# Redesigning an antibody interface against a fungal DNA repair protein

The target is a methylated-DNA--protein-cysteine methyltransferase from Sordariomycetes, or possibly one domain of it. Proteins of this family repair DNA by moving an alkyl group from a damaged base onto their own cysteine.

Target sequence: MTVTKSTSTIPSRSIPLPSPLQTSARGTPFERSVWALTCQIPPGSFSTYAILAARLKSSPRAVGNALRRNPFAPAVPCHRVVATGGTLGGFKGKIARRDGEGITLQEKRTLLRKEGVKFDAVSGKVLGTPFTAFV

The binder is an antibody Fv, which starts as: VH: EVQLQQSGPELVKPGASVKMSCKASGYTFTDYKIHWVKQKPGQGLEWIGYIDPDNGNTKYNEKFKGKATLTSDKSSSTAYMELSSLASEDSAVYYCARERGEYSIYYWGQGTLVTVSA VL: NIMMTQSPSSLAVSAGEKVTMSCKSSQSLYNSKFLLDLLAWYQQKPGQSPKLLIYWGSFRASGVPDRFTGSGSGTDFTLTISSVQAEDLAVYYCHQSYSGHTFGGGTKLEIK

Predicted complex (target, then binder):
């Protein structure tokens, strides 16, 4: 299914669903900082653990751990953060996931594909330039 | 891993109140909302409301406002529902259920049977 | 106050047959921010709690066999079981979470 991204092209702007970061106090201050940055990545784009980590003066591993603990998928779009070089797994293509935590690699791949992110057919890596326009 | 263990069956008289429990394990209790769902014998599912254990915020189906009260206890990882002024139409199985991410009710308790009988 | 209508209310099929059942909502369940339909399907076998089959329109929950497929978008949704098995005897409910929460009336599947 192809969906046209829009900045509210609908004549009557519907009331947006509230952001879970606005209505919940879940997460440590660091986790919430990671999740807030993640919310800035638009659909069809992706960023990297390293880019978020550099912005937060932290490590890619710490960012990955915070994203794994995201209880708000897909509203906090942790699927839009990938490893440098485009692999979907957390650290070096591996994510430790338990039922009830975060999203699966299958969910991540599917959500990115639905948003129009392209993948290399052979390597399975995401293609394109990472989003960096964080405010 | 994620489990929601509900309290046992209740046999109660009309006009009384009942408070049932839903003990959560296998995850961080405050990370996810707990929903409650009613099912009368041989009938479908009816959403009652949810509680966010992180801050105590609730949302109710309008039909159940004044009938159901949702609370939680972080220290015991337990959500509660109290039904007041019980009548025969309140006889049902009541489920608690947890979200996984937003907008998907994923894990269900085994249900608590409430029977209202004179 | 989104209404959810399921059809048929019941059906009976032989094992191995393909089954489709419909769920229609009174308004679109498509969320343009997430690019997802906020529609789920639940299976309830006799005497059991509901079990999530499909969420976000078409995502299969963990442990759900490939024969279960959710499809459709907007206001019209279909659950398909490609080759029904005896253990699929259940009532199937759709559910919306776009605005509040509403379950459909259910479709009872019987195996001949």
């Amino acid at each position: 299914m192809t969906v046209t991204k829009s900045t509210s092209t609908i004549p009557s702007r519907s009331i947006p669903l509230p952001s879970p970061l606005q209505t919940s106090a879940r997460g440590t201050p660091f986790e919430r900082s990671v999740w807030a940055l993640t919310c800035q990545i638009p659909p069809g784009s992706f960023s990297t653990y390293a880019i978020l980590a550099a912005r937060l003066k932290s490590s890619p591993r710490a960012v990955g751990n915070a994203l794994r603990r995201n209880p708000f998928a897909p509203a906090v779009p942790c699927h839009r953060v990938v490893a440098t070089g485009g692999t979907l797994g957390g650290f070096k293509g591996k994510i430790a996931r338990r039922d009830g935590e975060g999203i699966t690699l299958q969910e991540k791949r599917t959500l990115l594909r639905k948003e129009g992110v392209k993948f290399d057919a052979v390597s399975g890596k995401v293609l394109g330039t990472p989003f960096t326009a964080f405010v | 891993e994620v489990q929601l263990q509900q309290s046992g069956p209740e046999l109660v008289k009309p006009g009384a109140s009942v408070k049932m429990s839903c003990k959560a394990s296998g995850y961080t209790f405050t990370d996810y909302k707990i929903h409650w769902v009613k099912q009368k014998p041989g009938q479908g599912l009816e959403w009652i409301g949810y509680i966010d254990p992180d801050n105590g915020n609730t949302k109710y189906n309008e039909k159940f406002k004044g009938k159901a009260t949702l609370t939680s206890d972080k220290s015991s990882s337990t959500a509660y529902m109290e039904l007041s002024s019980l009548a025969s139409e309140d006889s049902a199985v009541y489920y608690c259920a947890r979200e996984r991410g937003e907008y998907s009710i994923y894990y269900w308790g085994q249900g608590t049977l409430v029977t209202v009988s004179a | 106050n989104i209404m959810m209508t399921q059809s048929p209310s019941s059906l009976a099929v032989s094992a191995g047959e393909k089954v489709t059942m419909s769920c229609k909502s009174s308004q679109s369940l498509y969320n343009s921010k997430f690019l997802l339909d906020l529609l789920a399907w639940y299976q309830q076998k006799p005497g059991q709690s509901p079990k999530l089959l499909i969420y976000w329109g078409s995502f299969r929950a963990s442990g759900v066999p490939d024969r279960f497929t959710g499809s459709g978008s907007g206001t019209d949704f279909t659950l398909t079981i490609s080759s029904v098995q005896a253990e699929d005897l259940a009532v199937y409910y759709c559910h919306q979470s776009y605005s509040g929460h509403t379950f459909g009336g259910g479709t009872k599947l019987e195996i001949k």

The site spans target loops around R26, P71 to A75 and G100, along with helical residues including R69, E107, L111 and K114. It mixes charged side chains, nonpolar patches and exposed backbone.

Numbering runs sequentially along each chain, not by an antibody scheme, and binder residues are marked heavy or light. All structures and outcomes here come from computation, not from experiment. Each design mutates the running best and is compared with it.

## Design 1: heavy G101L

Heavy G101, in CDR-H3, only grazes target P71 and A73. With leucine in its place, the design ranks higher and becomes the running best.

The new side chain rests against target I103. Nearby, heavy E102 gains contact with target A73 and light W56 with target L111, although heavy Y32 loses a hydrogen bond. Leucine probably fills nonpolar space that glycine leaves empty.

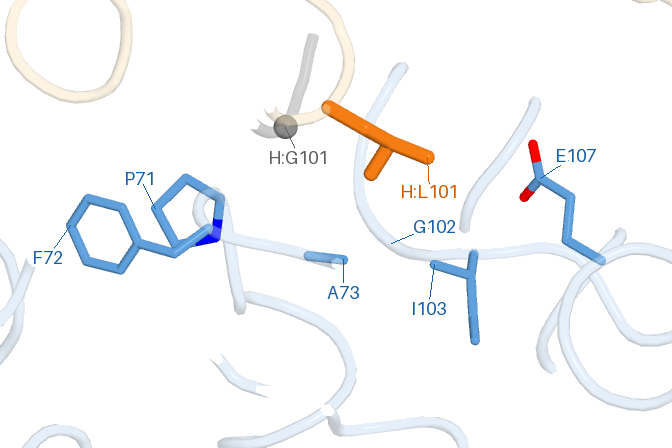
Heavy G101L, with the old residue in gray, the new one in orange and target residues including P71, A73 and I103 in blue. Throughout, dashed lines are the polar contacts of just the one model drawn; the description keeps to bonds found in a majority of the models.

## Design 2: heavy D54E

In CDR-H2, heavy D54 lies against target R26. Lengthening it to glutamate leaves the ranking about the same, so the running best stands.

Glutamate forms a salt bridge with target R26 and hydrogen bonds with target S24 and the neighboring backbone. The cost of ordering a longer side chain and stripping away its water may offset these gains.

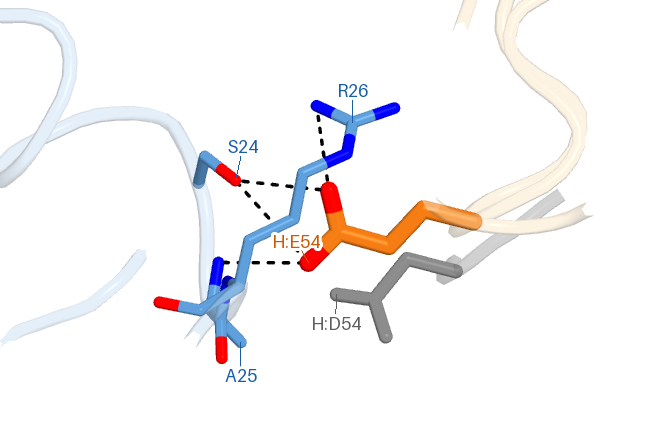
Heavy D54E beside target S24, A25 and R26.

## Design 3: heavy R98Y and light S62Q

Heavy R98 in CDR-H3 brushes target G100, while light S62 in CDR-L2 has no lasting contact. Swapping them for tyrosine and glutamine ranks lower, and both mutations are dropped.

The tyrosine leans on target G100 and hydrogen bonds to its backbone, while the glutamine finds no partner. These contacts do not explain the decline, and either mutation could be responsible.

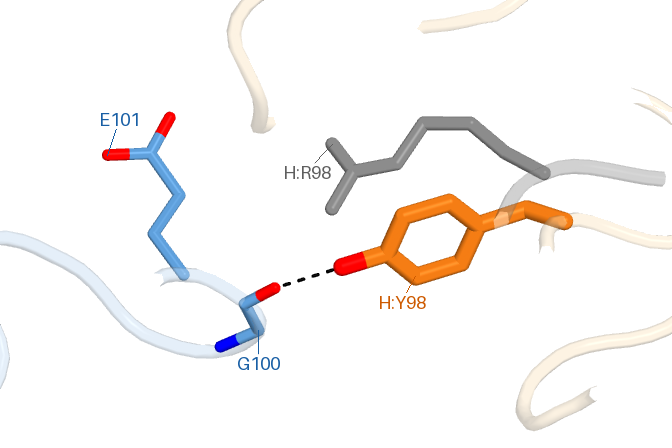
Heavy R98Y near target G100 and E101.

## Design 4: heavy Y107D and light S62D

Aspartate replaces both heavy Y107, a CDR-H3 residue in faint contact with target G100, and the unengaged light S62. The pair ranks lower and is set aside.

Light D62 makes a salt bridge with target R97, but heavy D107 has no stable contact. The bridge may not repay the loss of an aromatic ring, though the two effects cannot be separated.

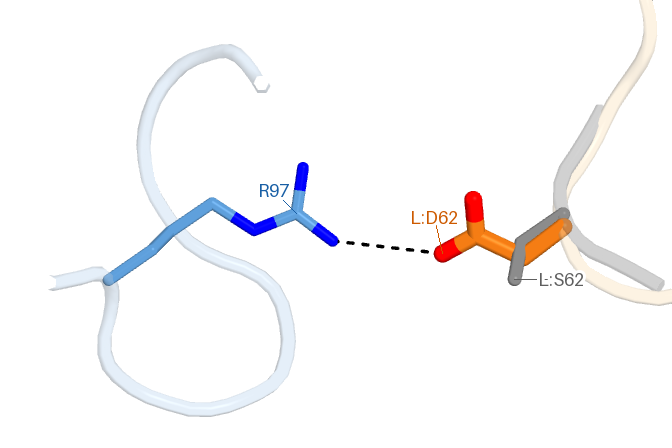
Light S62D with target R97.

## Design 5: heavy Y103F

This mutation removes the hydroxyl from heavy Y103, a CDR-H3 residue that just reaches target P74. The ranking hardly moves, and tyrosine stays.

Phenylalanine makes no consistent contact, while target P74 trades light F34 for heavy E102 as a packing partner. The hydroxyl seems to matter little here.

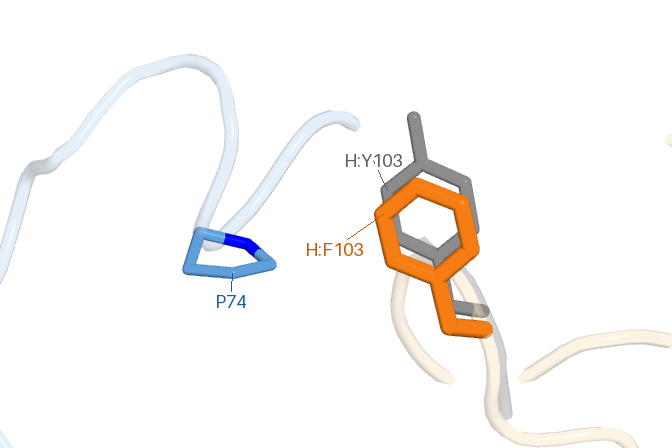
Heavy Y103F and target P74.

## Design 6: light L35Y

Light L35 in CDR-L1 sits against target P43 and E115. A tyrosine here ranks about level with the running best and is not kept.

It touches the same target residues as leucine, which suggests that the larger ring finds little extra surface to cover.

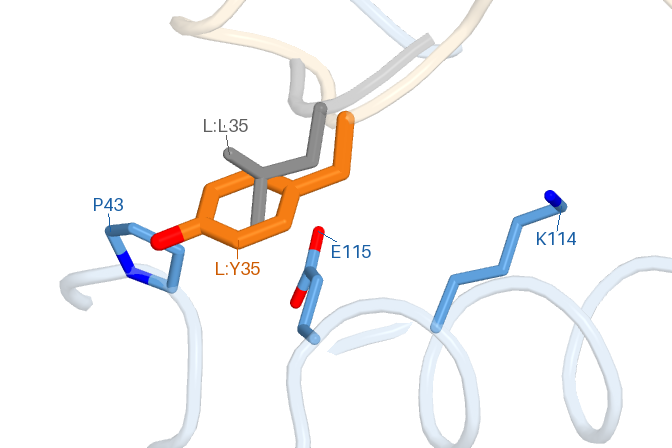
Light L35Y among target P43, K114 and E115.

## Design 7: heavy E102L and light F59L

Heavy E102 in CDR-H3 contacts target F72 and A73, sharing a backbone hydrogen bond with the latter. Light F59 in CDR-L2 covers target E107, T110, L111 and K114. With leucine at both positions, the design ranks higher and takes over as the running best.

The antibody shifts on the target. Heavy L102 now meets target P74, and light L59 lies along target Q106, E107 and T110. Heavy D54 gains a salt bridge to target R26, while light L36 and W56 let go of target P74. Leucine plausibly suits the nonpolar proline ring, but the gain could come from either mutation or from the shift they bring.

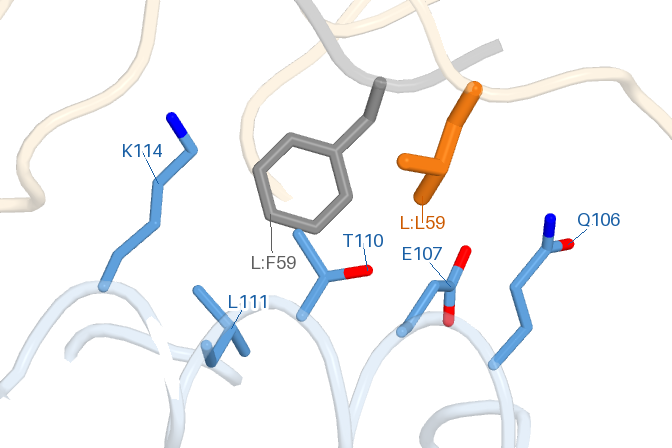
Light F59L alongside target Q106, E107, T110, L111 and K114.

## Design 8: heavy L101D

Heavy L101 now nestles against target A73 and I103. Changing it to aspartate ranks far lower, so leucine remains.

The packing disappears, and a negative charge lands close to target E107. Repulsion and lost hydrophobic contact are the likely causes, consistent with leucine also outranking glycine here.

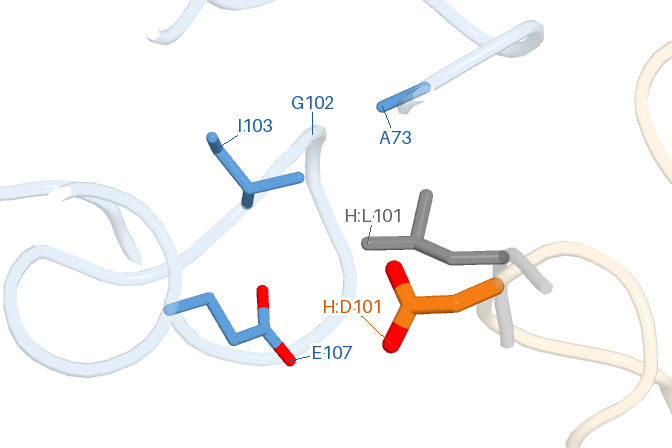
Heavy L101D with target A73, G102, I103 and E107.

## Design 9: heavy D54E and light F34Y

At this stage, heavy D54 hydrogen bonds to target S24 and pairs with target R26. Light F34 in CDR-L1 rests on target P74 and A75. Substituting glutamate and tyrosine makes no clear difference to the ranking, and neither is adopted.

Glutamate keeps those partners and adds a hydrogen bond to the backbone of target A25, while tyrosine packs as phenylalanine does. Both conservative swaps appear to preserve existing roles.

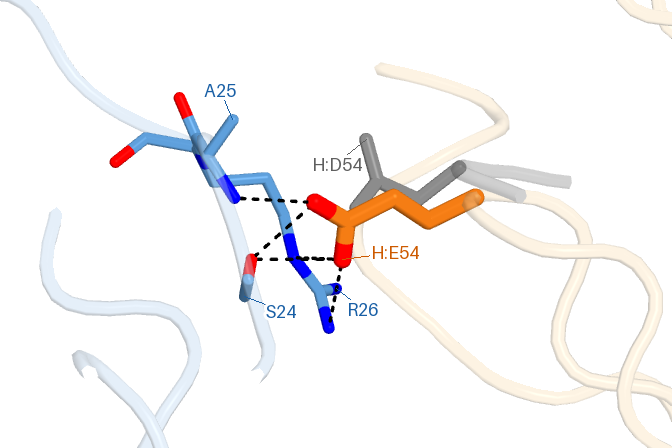
Heavy D54E next to target S24, A25 and R26.

## Design 10: heavy T28I

Heavy T28 in CDR-H1 skims target R69. Isoleucine ranks about the same, leaving threonine in the running best.

The contact with target R69 stays marginal, so the more hydrophobic side chain probably buries little.

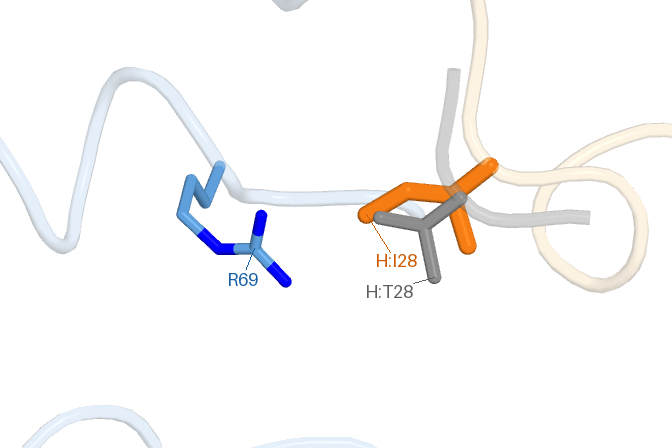
Heavy T28I near target R69.

## Design 11: heavy D31F and light F34Y

Heavy D31 in CDR-H1 has a salt bridge with target R69, touches target P71 and makes a backbone hydrogen bond with target R26. It becomes phenylalanine, while light F34, on target P74 and A75, again becomes tyrosine. The result ranks higher, and both mutations carry forward.

Heavy F31 gives up the salt bridge, keeps the backbone bond and spreads across target R26, R69 and P71. Heavy V2, Y27 and T28 pick up target R98, D99 and E101, respectively, although light L35 and L36 lose some packing.

Light Y34 keeps the old contacts, and its presence in design 9 brings no gain. That hints at heavy F31, whose ring may suit proline and the long arginine side chains, but no design tests it alone.

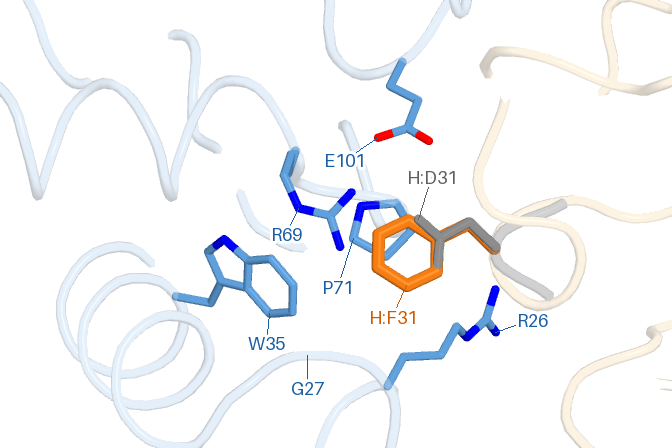
Heavy D31F amid target residues including R26, W35, R69 and P71.

## Design 12: light L35W and light L36Y

These neighboring CDR-L1 leucines both contact target K114. When they become tryptophan and tyrosine, the design ranks far lower, and the leucines are retained.

Light W35 engages target K114 and E115, but light Y36 only grazes target L111 and K114. Across the interface, heavy T28 and Y32 lose hydrogen bonds to target E101 and G102. The combined bulk may nudge the antibody out of position. Since design 6 tolerates light Y35, an aromatic ring there is not enough to explain the fall.

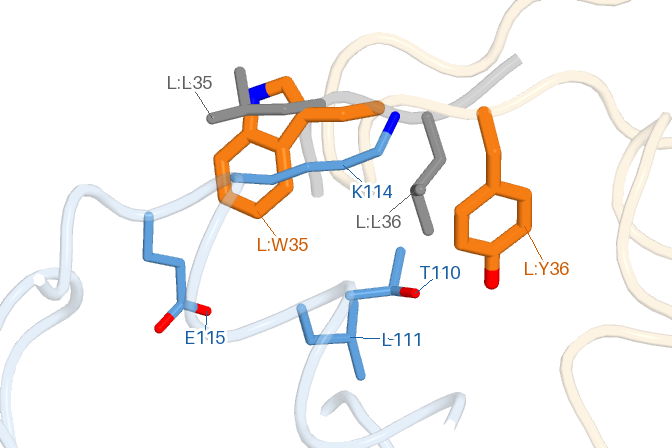
Light L35W and L36Y with target T110, L111, K114 and E115.

## Design 13: heavy Y32L and heavy L102Y

Heavy Y32 in CDR-H1 lies against target P71 and E101 and hydrogen bonds to the backbone of target G102. Heavy L102 covers target P74. Exchanging their side chains ranks lower, so the running best is unchanged.

Heavy Y102 still meets target P74, but heavy L32 manages only a slight touch on target G100. Heavy V2, Y27 and R98 also lose contacts with that target loop. Leucine lacks tyrosine's reach and hydroxyl, which may loosen this region, though heavy Y102 could contribute too.

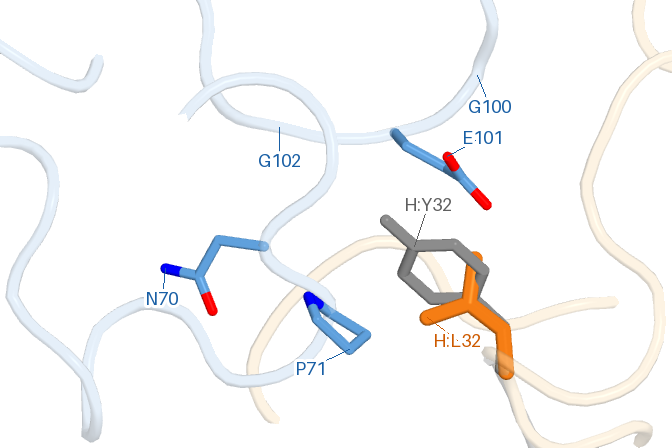
Heavy Y32L beside target N70, P71, G100, E101 and G102.

## Design 14: light Y55K and light W56R

Light Y55, a framework residue, touches and hydrogen bonds to target E107. Light W56 in CDR-L2 spans target E107, T110 and L111. Lysine and arginine in their places rank far lower and are discarded.

Both form salt bridges with target E107, but the tryptophan's packing is gone, and heavy V2, Y27 and T28 lose contacts. Flexible charged side chains seem a poor substitute for this aromatic pair, even opposite an acid.

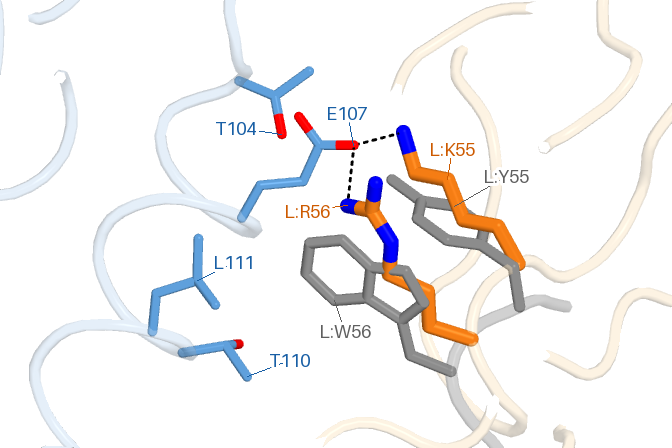
Light Y55K and W56R with target T104, E107, T110 and L111.

## The best design

Design 11 is the overall best, carrying heavy D31F, G101L and E102L with light F34Y and F59L. It ranks far higher than the starting antibody, and its interface is predicted with confidence.

Final sequence: VH: EVQLQQSGPELVKPGASVKMSCKASGYTFTFYKIHWVKQKPGQGLEWIGYIDPDNGNTKYNEKFKGKATLTSDKSSSTAYMELSSLASEDSAVYYCARERLLYSIYYWGQGTLVTVSA VL: NIMMTQSPSSLAVSAGEKVTMSCKSSQSLYNSKYLLDLLAWYQQKPGQSPKLLIYWGSLRASGVPDRFTGSGSGTDFTLTISSVQAEDLAVYYCHQSYSGHTFGGGTKLEIK

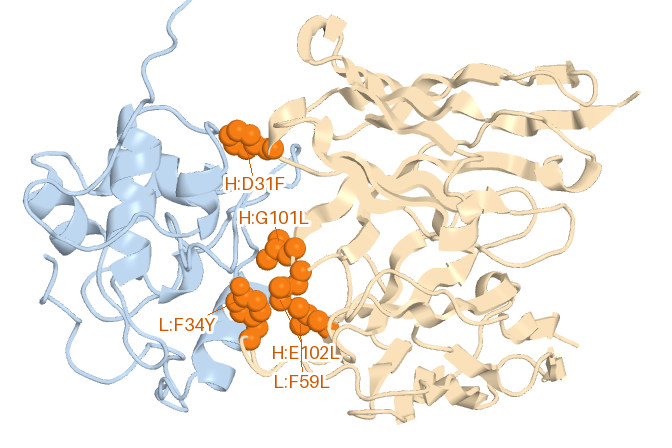
The whole final complex, with the target in pale blue, the binder in pale orange and side chains that differ from the start as orange spheres.

## What this target wants

The predictions favor hydrophobic side chains over the target's P71 to P74 loop and I103. The clearest case is leucine at heavy 101. Heavy F31, heavy L102 and light L59 also belong to the favored design, though each arrives in a paired change. Light 34 appears to accept phenylalanine or tyrosine.

Polar contacts surround this packing in the model. Acidic heavy D52 and D54 hold target R26, heavy R100 pairs with target E107, and heavy Y32 and R98 hydrogen bond to the target backbone from D99 to G102. Along the target's E107 to K114 stretch, the predictions favor keeping aromatic light Y55 and W56 and the leucines at light 35 and 36.

They disfavor an acid at heavy 101, enlarging light 35 and 36 together, and trading the light aromatic pair for positive charges. Paired changes that remove heavy Y32, R98 or Y107 also rank lower. An added salt bridge or hydrogen bond does not by itself promise stronger predicted binding, especially when it costs packing.